# Side-chain changes in a minibinder against TonB

The target is protein TonB from Alteromonadales.

Target sequence: MKYIITTLTSLFLLTACSTTHLPDSPNSTLIMPSPAEYPIKSVREKIEGSVTMSFDVDTSGKPVNIKVIKAEPVKIFDKAAIRSLSKWRYAPKVVNGIAVVDEDLEMTIDFNLAK

Starting binder sequence: SPADEEIIRQAKYQLDFYLVHRTPSEAIVKRSLKYFYERLSSKEAADRLYRELFEVMLKRGLSREDAEDLMLKIKRAFRQ

Structure prediction before any mutation:
């Protein structure tokens, strides 16, 4: 892991362990998005689309329980979208200074070809 | 500080990602930028964040007017 990811994680862990006070956060906060890999067949065939997923963010800030709830077109982009979201990182939801699981988030990833 | 430099780098990455990929949403990106802003250790770092976010907008081809409009929205989000 590059210094950026390790440093942020280490700073967060040190703050959580030594002070026990995390600023309350009613929502998980996106820290690091990761791009989806466009399926090469879809690039060749000029297919565009979108995938909407539900997921939870665990207490370490990782997306879990990822499920596709809408995809246009069906199944073409699902695996790419799930793989991308699984690499996204969040600061967890914080209630009364404690990180908690944030449930039932939704996100849509669009697959658009550059002009 | 090294921590501030890393925070600014991550904020720039997230704005750049949004400008390129149009995801997740402006609202989510503004919330994430606020999270980064609140964790900076000094006013100097905050001023640098504003300048560098603006530079990302110009680099990605926003007109000066559009970059100024987006920066105003970001600054408003920081005050909520």
């Amino acid at each position: 892991m590059k210094y950026i990811i390790t440093t942020l994680t280490s700073l967060f862990l040190l703050t959580a362990c030594s002070t026990t006070h995390l600023p309350d956060s009613p929502n998980s906060t996106l820290i690091m998005p990761s791009p989806a890999e466009y399926p090469i067949k879809s690039v060749r065939e000029k297919i565009e689309g979108s995938v909407t997923m539900s997921f939870d963010v665990d207490t370490s800030g990782k997306p879990v329980n990822i499920k596709v709830i809408k995809a246009e077109p069906v199944k073409i982009f699902d695996k790419a979208a799930i793989r991308s979201l699984s690499k996204w990182r969040y600061a967890p939801k914080v209630v009364n200074g404690i990180a908690v699981v944030d449930e039932d988030l939704e996100m849509t990833i669009d697959f658009n070809l550059a002009k | 500080s090294p921590a501030d430099e890393e925070i600014i780098r991550q904020a720039k990455y997230q704005l750049d990602f949004y400008l390129v990929h149009r995801t997740p949403s402006e609202a989510i990106v503004k919330r994430s930028l606020k999270y980064f802003y609140e964790r900076l250790s000094s006013k100097e770092a905050a001023d640098r964040l504003y300048r560098e976010l603006f530079e990302v907008m110009l680099k990605r081809g926003l007109s000066r007017e559009d970059a100024e409009d987006l920066m105003l929205k970001i600054k408003r989000a920081f005050r909520q």

All structures and binding effects described here are computed predictions, not experimental measurements.

1. Changing histidine 21 to tyrosine in the binder's first helix makes predicted binding much stronger. The histidine only grazes target Pro35, whereas the tyrosine packs against it. Aromatic rings often sit well on proline, and the larger ring probably covers this one more fully. This mutant becomes the current lead, so Tyr21 carries forward.

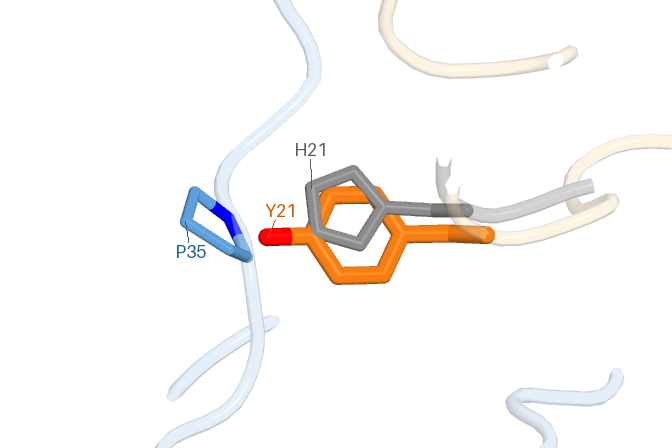
Histidine 21 to tyrosine beside target Pro35, with the old side chain in gray, the new one in orange and the target in blue. Throughout, dashed lines are the polar contacts of just the one model drawn; the text counts only contacts that most of the models share.

2. With phenylalanine 17 changed to isoleucine, also in the first helix, the mutant ranks far lower than the current lead. Binder Phe17 lies against target Pro33, Ser34, Pro35 and Trp88, while isoleucine reaches only the prolines. Both side chains are hydrophobic, so the difference is likely one of shape: a broad, flat ring spans a patch that a short, branched chain cannot.

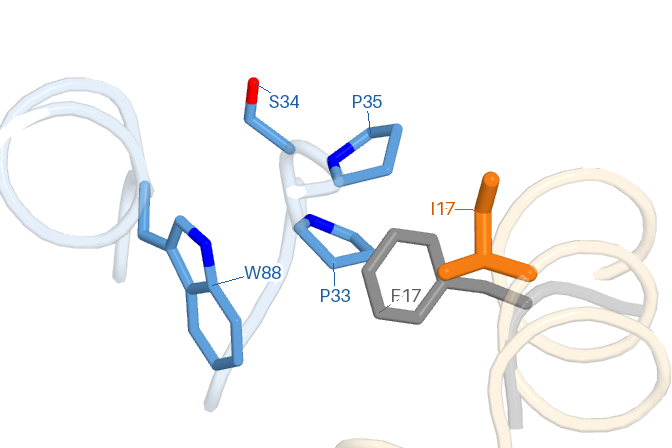
Phenylalanine 17 to isoleucine, with target Pro33, Ser34, Pro35 and Trp88.

3. Threonine 23 to leucine, in the loop between the binder's first two helices, is predicted to bind much worse. The threonine forms a hydrogen bond to the backbone of target Thr108, and the leucine mutant cannot be placed reliably on the target. A larger, nonpolar side chain may fit poorly beside that backbone, though there are no dependable new contacts to confirm this.

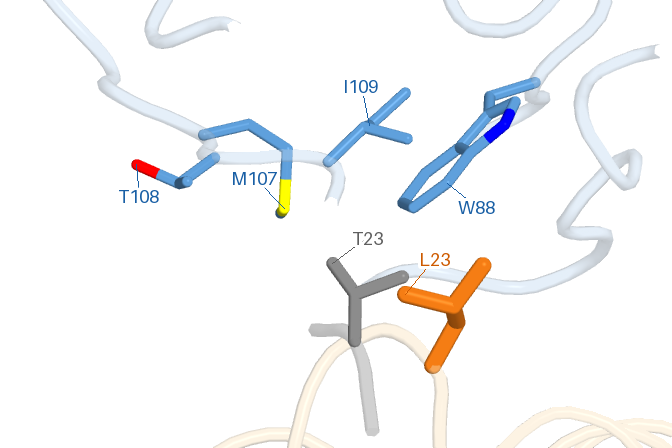
Threonine 23 to leucine, with target Trp88, Met107, Thr108 and Ile109.

4. In the binder's second helix, phenylalanine 36 to tyrosine leaves predicted binding far weaker. Phe36 rests on target Ile31 in the current lead, but the mutant has no trustworthy binding position. Tyrosine adds only a hydroxyl, which suggests that the extra polarity or length is unwelcome at this hydrophobic contact.

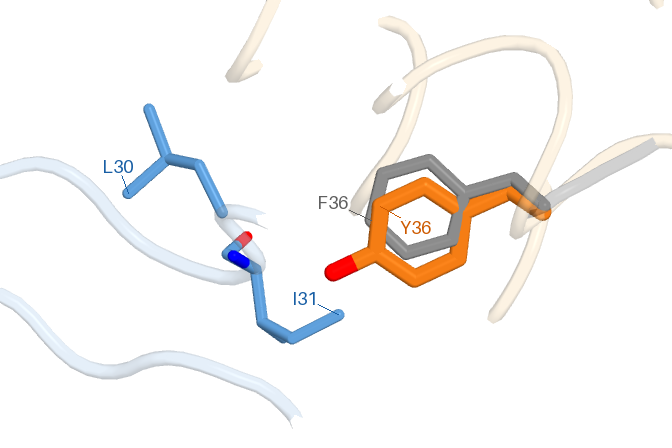
Phenylalanine 36 to tyrosine near target Leu30 and Ile31, with the mutant laid onto the current lead's pose.

5. This mutant combines proline 24 to lysine in the loop with phenylalanine 36 to tyrosine, and it ranks much lower. In the current lead, binder Pro24 sits against target Leu30 and Trp88, and binder Phe36 against target Ile31. The mutant docks differently: its Lys24 skims target Met32, Ser34 and Pro35, while its Tyr36 meets target Glu37 and Ile40 and hydrogen-bonds to the backbone of target Tyr38. These new contacts apparently do not make up for the original arrangement. The tyrosine is damaging by itself, so the lysine's share is unclear.

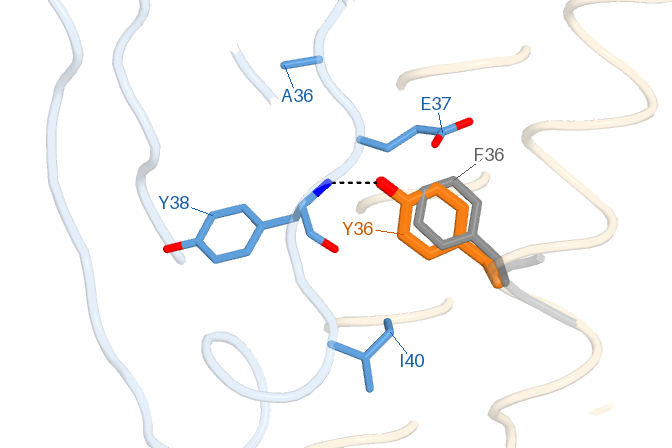
Phenylalanine 36 to tyrosine near target Ala36, Glu37, Tyr38 and Ile40, with the old binder laid onto the new pose.

6. Serine 32 to threonine and tyrosine 35 to methionine, both in the second helix, together weaken predicted binding sharply. Binder Ser32 normally hydrogen-bonds to the backbone of target Leu30, and binder Tyr35 covers target Thr29, Ile31 and Ala91, all strand residues. Where the mutant sits is uncertain. Threonine's extra methyl might crowd the backbone contact, or methionine might cover the strands less well than a ring, but the two effects cannot be separated here.

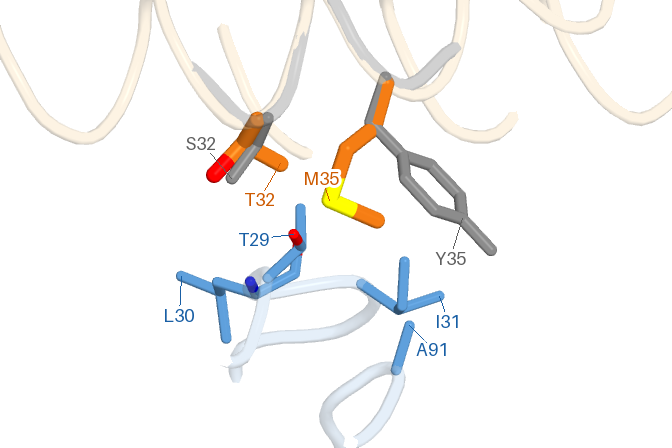
Serine 32 to threonine and tyrosine 35 to methionine, laid onto the current lead's pose beside target Thr29, Leu30, Ile31 and Ala91.

7. Pairing threonine 23 to methionine in the loop with arginine 31 to glutamine in the second helix gives a mutant that ranks far lower. Binder Thr23 and Arg31 hydrogen-bond to the target backbone at Thr108 and Ser28, respectively. Neither replacement keeps a steady contact, and the binder shifts. As with leucine, a longer nonpolar chain may be a poor fit at position 23, although losing the arginine could also matter.

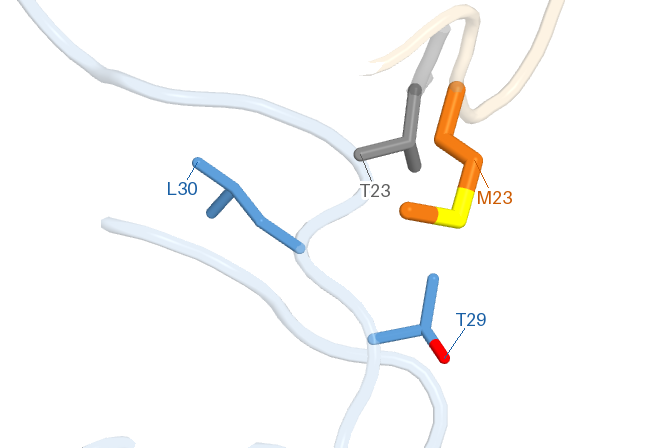
Threonine 23 to methionine with target Thr29 and Leu30, the old binder laid onto the new pose.

8. When tyrosine 21 to lysine accompanies arginine 31 to histidine, the binder is predicted to bind much worse. The first change removes the ring on target Pro35, and the second shortens the side chain that reaches the backbone of target Ser28. No reliable complex emerges. Either loss is a plausible cause, and the pair may loosen both helices at once.

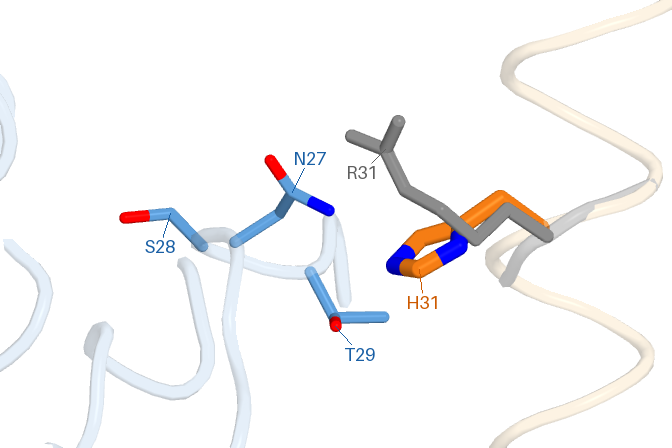
Arginine 31 to histidine near target Asn27, Ser28 and Thr29, with the mutant laid onto the current lead's pose.

9. Tyrosine 13 to aspartate, in the first helix, ranks lower than the current lead. Binder Tyr13 packs against target Met32 and Pro33 and also hydrogen-bonds to that proline's backbone. Aspartate makes no lasting contact. It is probably too short and too polar for this surface, and its charged carboxylate cannot donate a hydrogen bond as the tyrosine hydroxyl can.

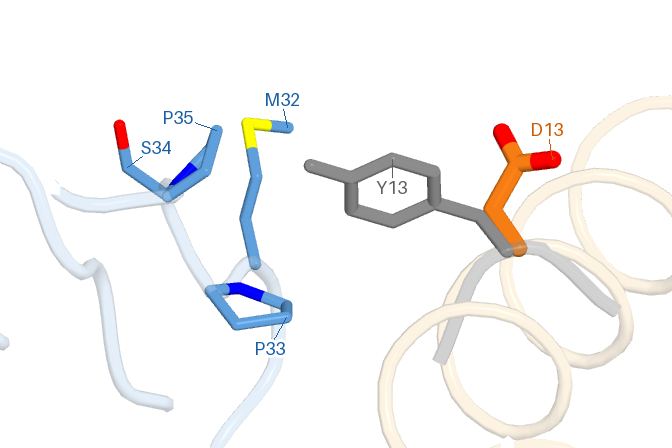
Tyrosine 13 to aspartate, with target Met32, Pro33, Ser34 and Pro35.

10. After the change of serine 32 to tryptophan in the second helix, predicted binding is far weaker. The small serine gets close enough to hydrogen-bond to the backbone of target Leu30, whereas the tryptophan mutant finds no convincing placement. A likely explanation is that the bulky indole keeps the helix from approaching the target strand.

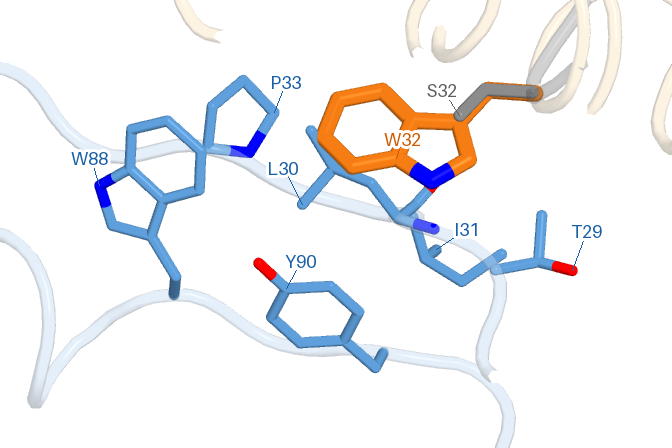
Serine 32 to tryptophan, laid onto the current lead's pose among target Thr29, Leu30, Ile31, Pro33, Trp88 and Tyr90.

11. The loop change proline 24 to leucine ranks much lower. Binder Pro24 nestles against target Leu30 and Trp88, and with leucine the binder's position becomes uncertain. Hydrophobic character alone therefore seems insufficient. Proline's compact ring may both fit this spot and hold the loop in a useful shape.

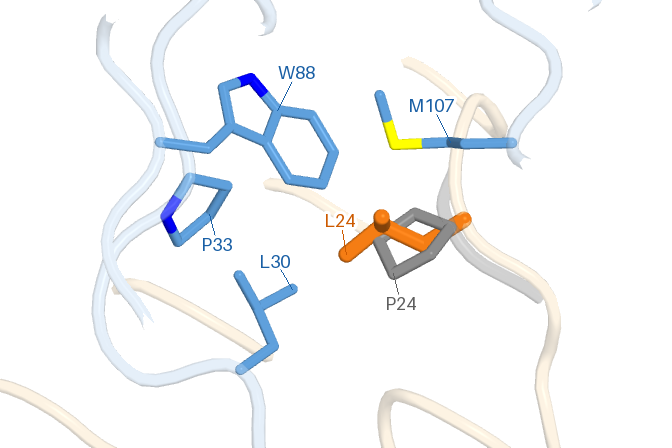
Proline 24 to leucine, laid onto the current lead's pose beside target Leu30, Pro33, Trp88 and Met107.

12. Changing glutamine 14 to tyrosine in the first helix produces a mutant predicted to bind far worse. Binder Gln14 hydrogen-bonds to the backbone of target Leu30 and Ile31 and packs against target Leu30 and Pro33. Tyrosine keeps the packing without the hydrogen bonds. Elsewhere, binder Phe17 loses target Trp88 while binder Pro24 gains target Met107, which suggests that the rigid ring disturbs how the surrounding interface fits together.

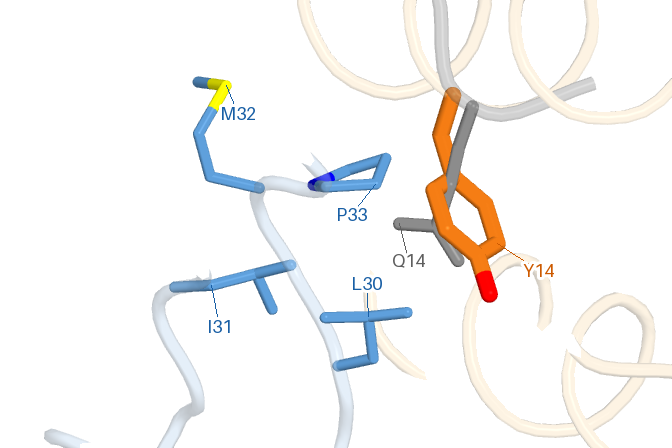
Glutamine 14 to tyrosine, with target Leu30, Ile31, Met32 and Pro33.

13. Glutamine 14 to methionine, together with isoleucine 28 to glutamate in the second helix, ranks higher. Methionine also gives up the glutamine's hydrogen bonds, but it packs against target Ile31 as well as Leu30 and Pro33. Binder Ile28 rests on target Leu30, whereas Glu28 only brushes target Leu30, Tyr90 and Met107. A flexible hydrophobic chain at position 14 is a plausible source of the gain, but neither change is tested alone. Both carry forward in what is now the current lead.

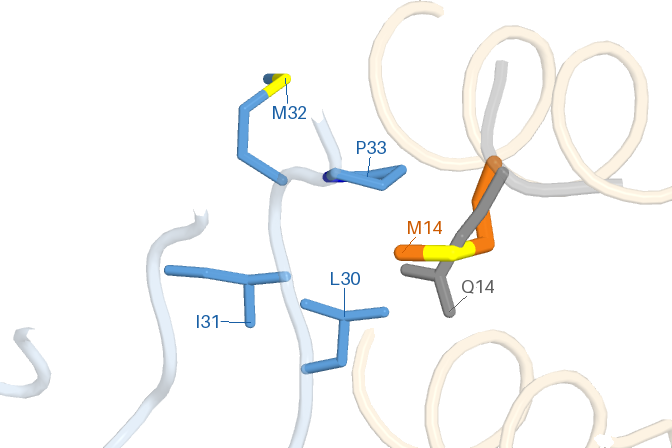
Glutamine 14 to methionine, with target Leu30, Ile31, Met32 and Pro33.

14. With glutamine 10 changed to tryptophan in the first helix, predicted binding is essentially unchanged. The glutamine hardly reaches target Met32, while tryptophan lies against both Ile31 and Met32 of the target. The contacts do not explain why this added packing brings no benefit. The current lead keeps Gln10.

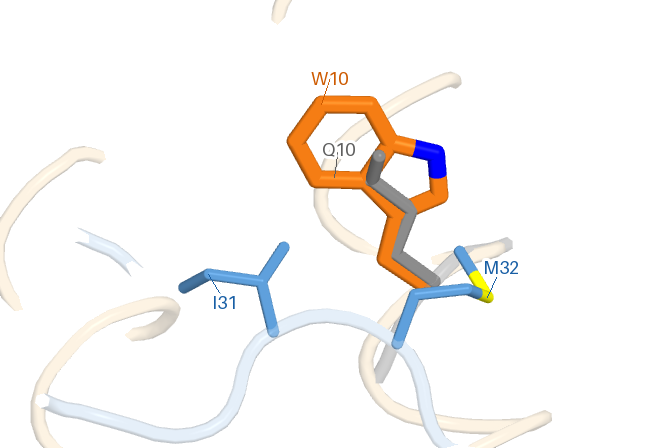
Glutamine 10 to tryptophan, with target Ile31 and Met32.

15. Methionine 14 to phenylalanine is predicted to bind worse. The ring touches the same target residues as methionine, Leu30, Ile31 and Pro33, but binder Pro24 loses its contact with target Trp88. Tyrosine at this position also costs another binder residue its Trp88 contact, so an aromatic ring here may keep the binder from settling fully onto the target.

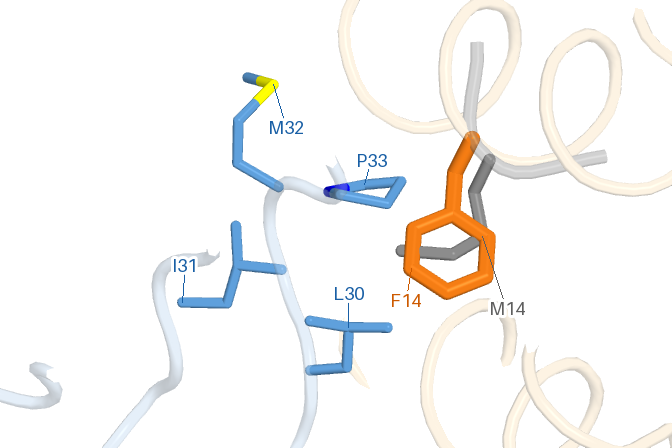
Methionine 14 to phenylalanine, with target Leu30, Ile31, Met32 and Pro33.

16. Back in the loop, threonine 23 to serine ranks about level with the current lead. In this lead, binder Thr23 makes only glancing contact with target Trp88, Met107 and Thr108, so its earlier hydrogen bond appears dispensable. Serine hydrogen-bonds to the backbone of target Asp110. Set beside the leucine and methionine mutants, this suggests that being small and polar matters more here than having a particular partner. Thr23 stays.

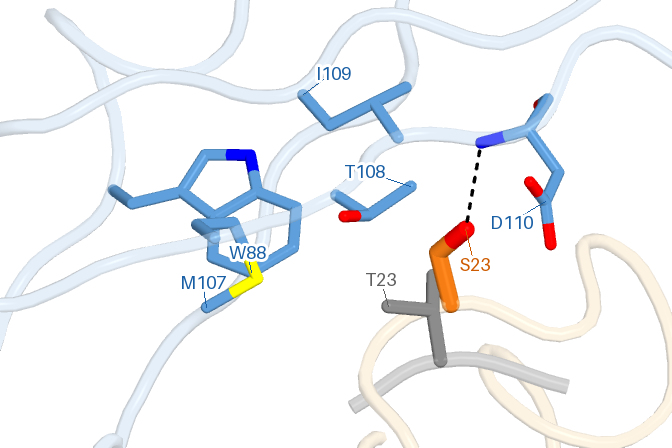
Threonine 23 to serine, with target Trp88, Met107, Thr108, Ile109 and Asp110.

17. Combining methionine 14 to leucine with glutamate 28 to tryptophan makes predicted binding weaker. Leucine keeps target Leu30 and Pro33 but loses Ile31, perhaps because its branched chain has less reach. Tryptophan replaces the glutamate's light contacts with packing against target Ser28 and Tyr90. Either that packing fails to offset the loss or the tryptophan is itself unfavorable, and neither change is kept.

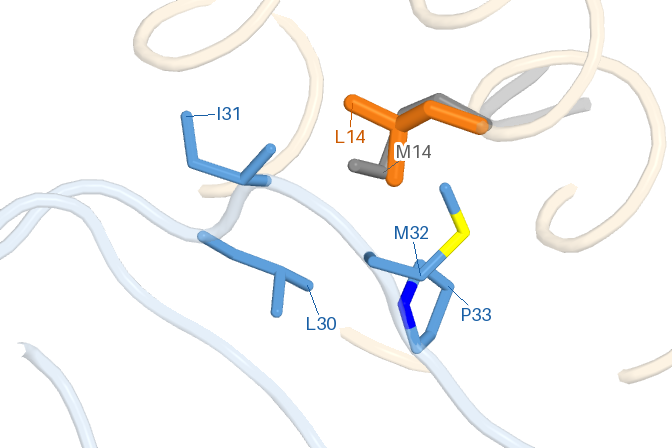
Methionine 14 to leucine, with target Leu30, Ile31, Met32 and Pro33.

The best design overall is mutant 13, which carries histidine 21 to tyrosine, glutamine 14 to methionine and isoleucine 28 to glutamate. It ranks far higher than the starting binder, and its interface is predicted with confidence.

Final binder sequence: SPADEEIIRQAKYMLDFYLVYRTPSEAEVKRSLKYFYERLSSKEAADRLYRELFEVMLKRGLSREDAEDLMLKIKRAFRQ

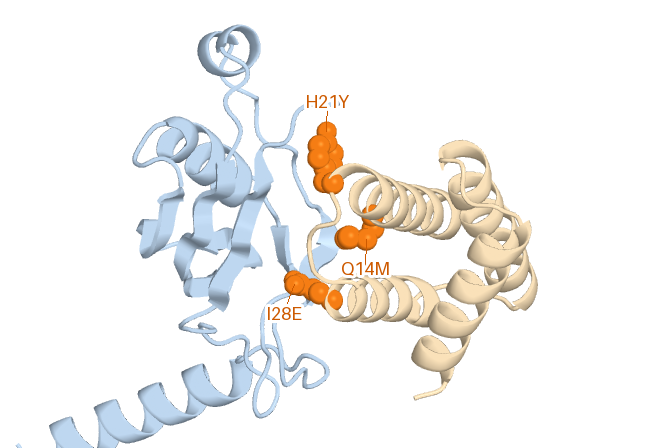
The whole final complex, with the target in pale blue, the binder in pale orange and the side chains that differ from the start as orange spheres.

The predictions favor a binder that covers the target's largely hydrophobic stretch from Thr29 to Pro35, along with nearby Trp88. On the binder's first helix, that means aromatic rings at Tyr13, Phe17 and Tyr21 over target Pro33 and Pro35. Binder position 14 seems best served by a flexible, unbranched chain such as methionine, seen here alongside Glu28. In the binder's loop, the predictions favor Pro24 against target Leu30 and Trp88, with threonine or serine at position 23. On the second helix, they favor a small Ser32 beside the target backbone and Phe36 on target Ile31. Binder Arg31 and Tyr35 also look worth keeping, though each is changed only as part of a pair.

The changes to avoid on the binder, going by these predictions, are aromatic rings at position 14, larger nonpolar side chains at 23 or 32, replacement of Pro24, a hydroxyl on the ring at 36, and loss of the rings that cover the target's prolines. Extra contact alone, as with tryptophan at position 10, does not guarantee stronger predicted binding.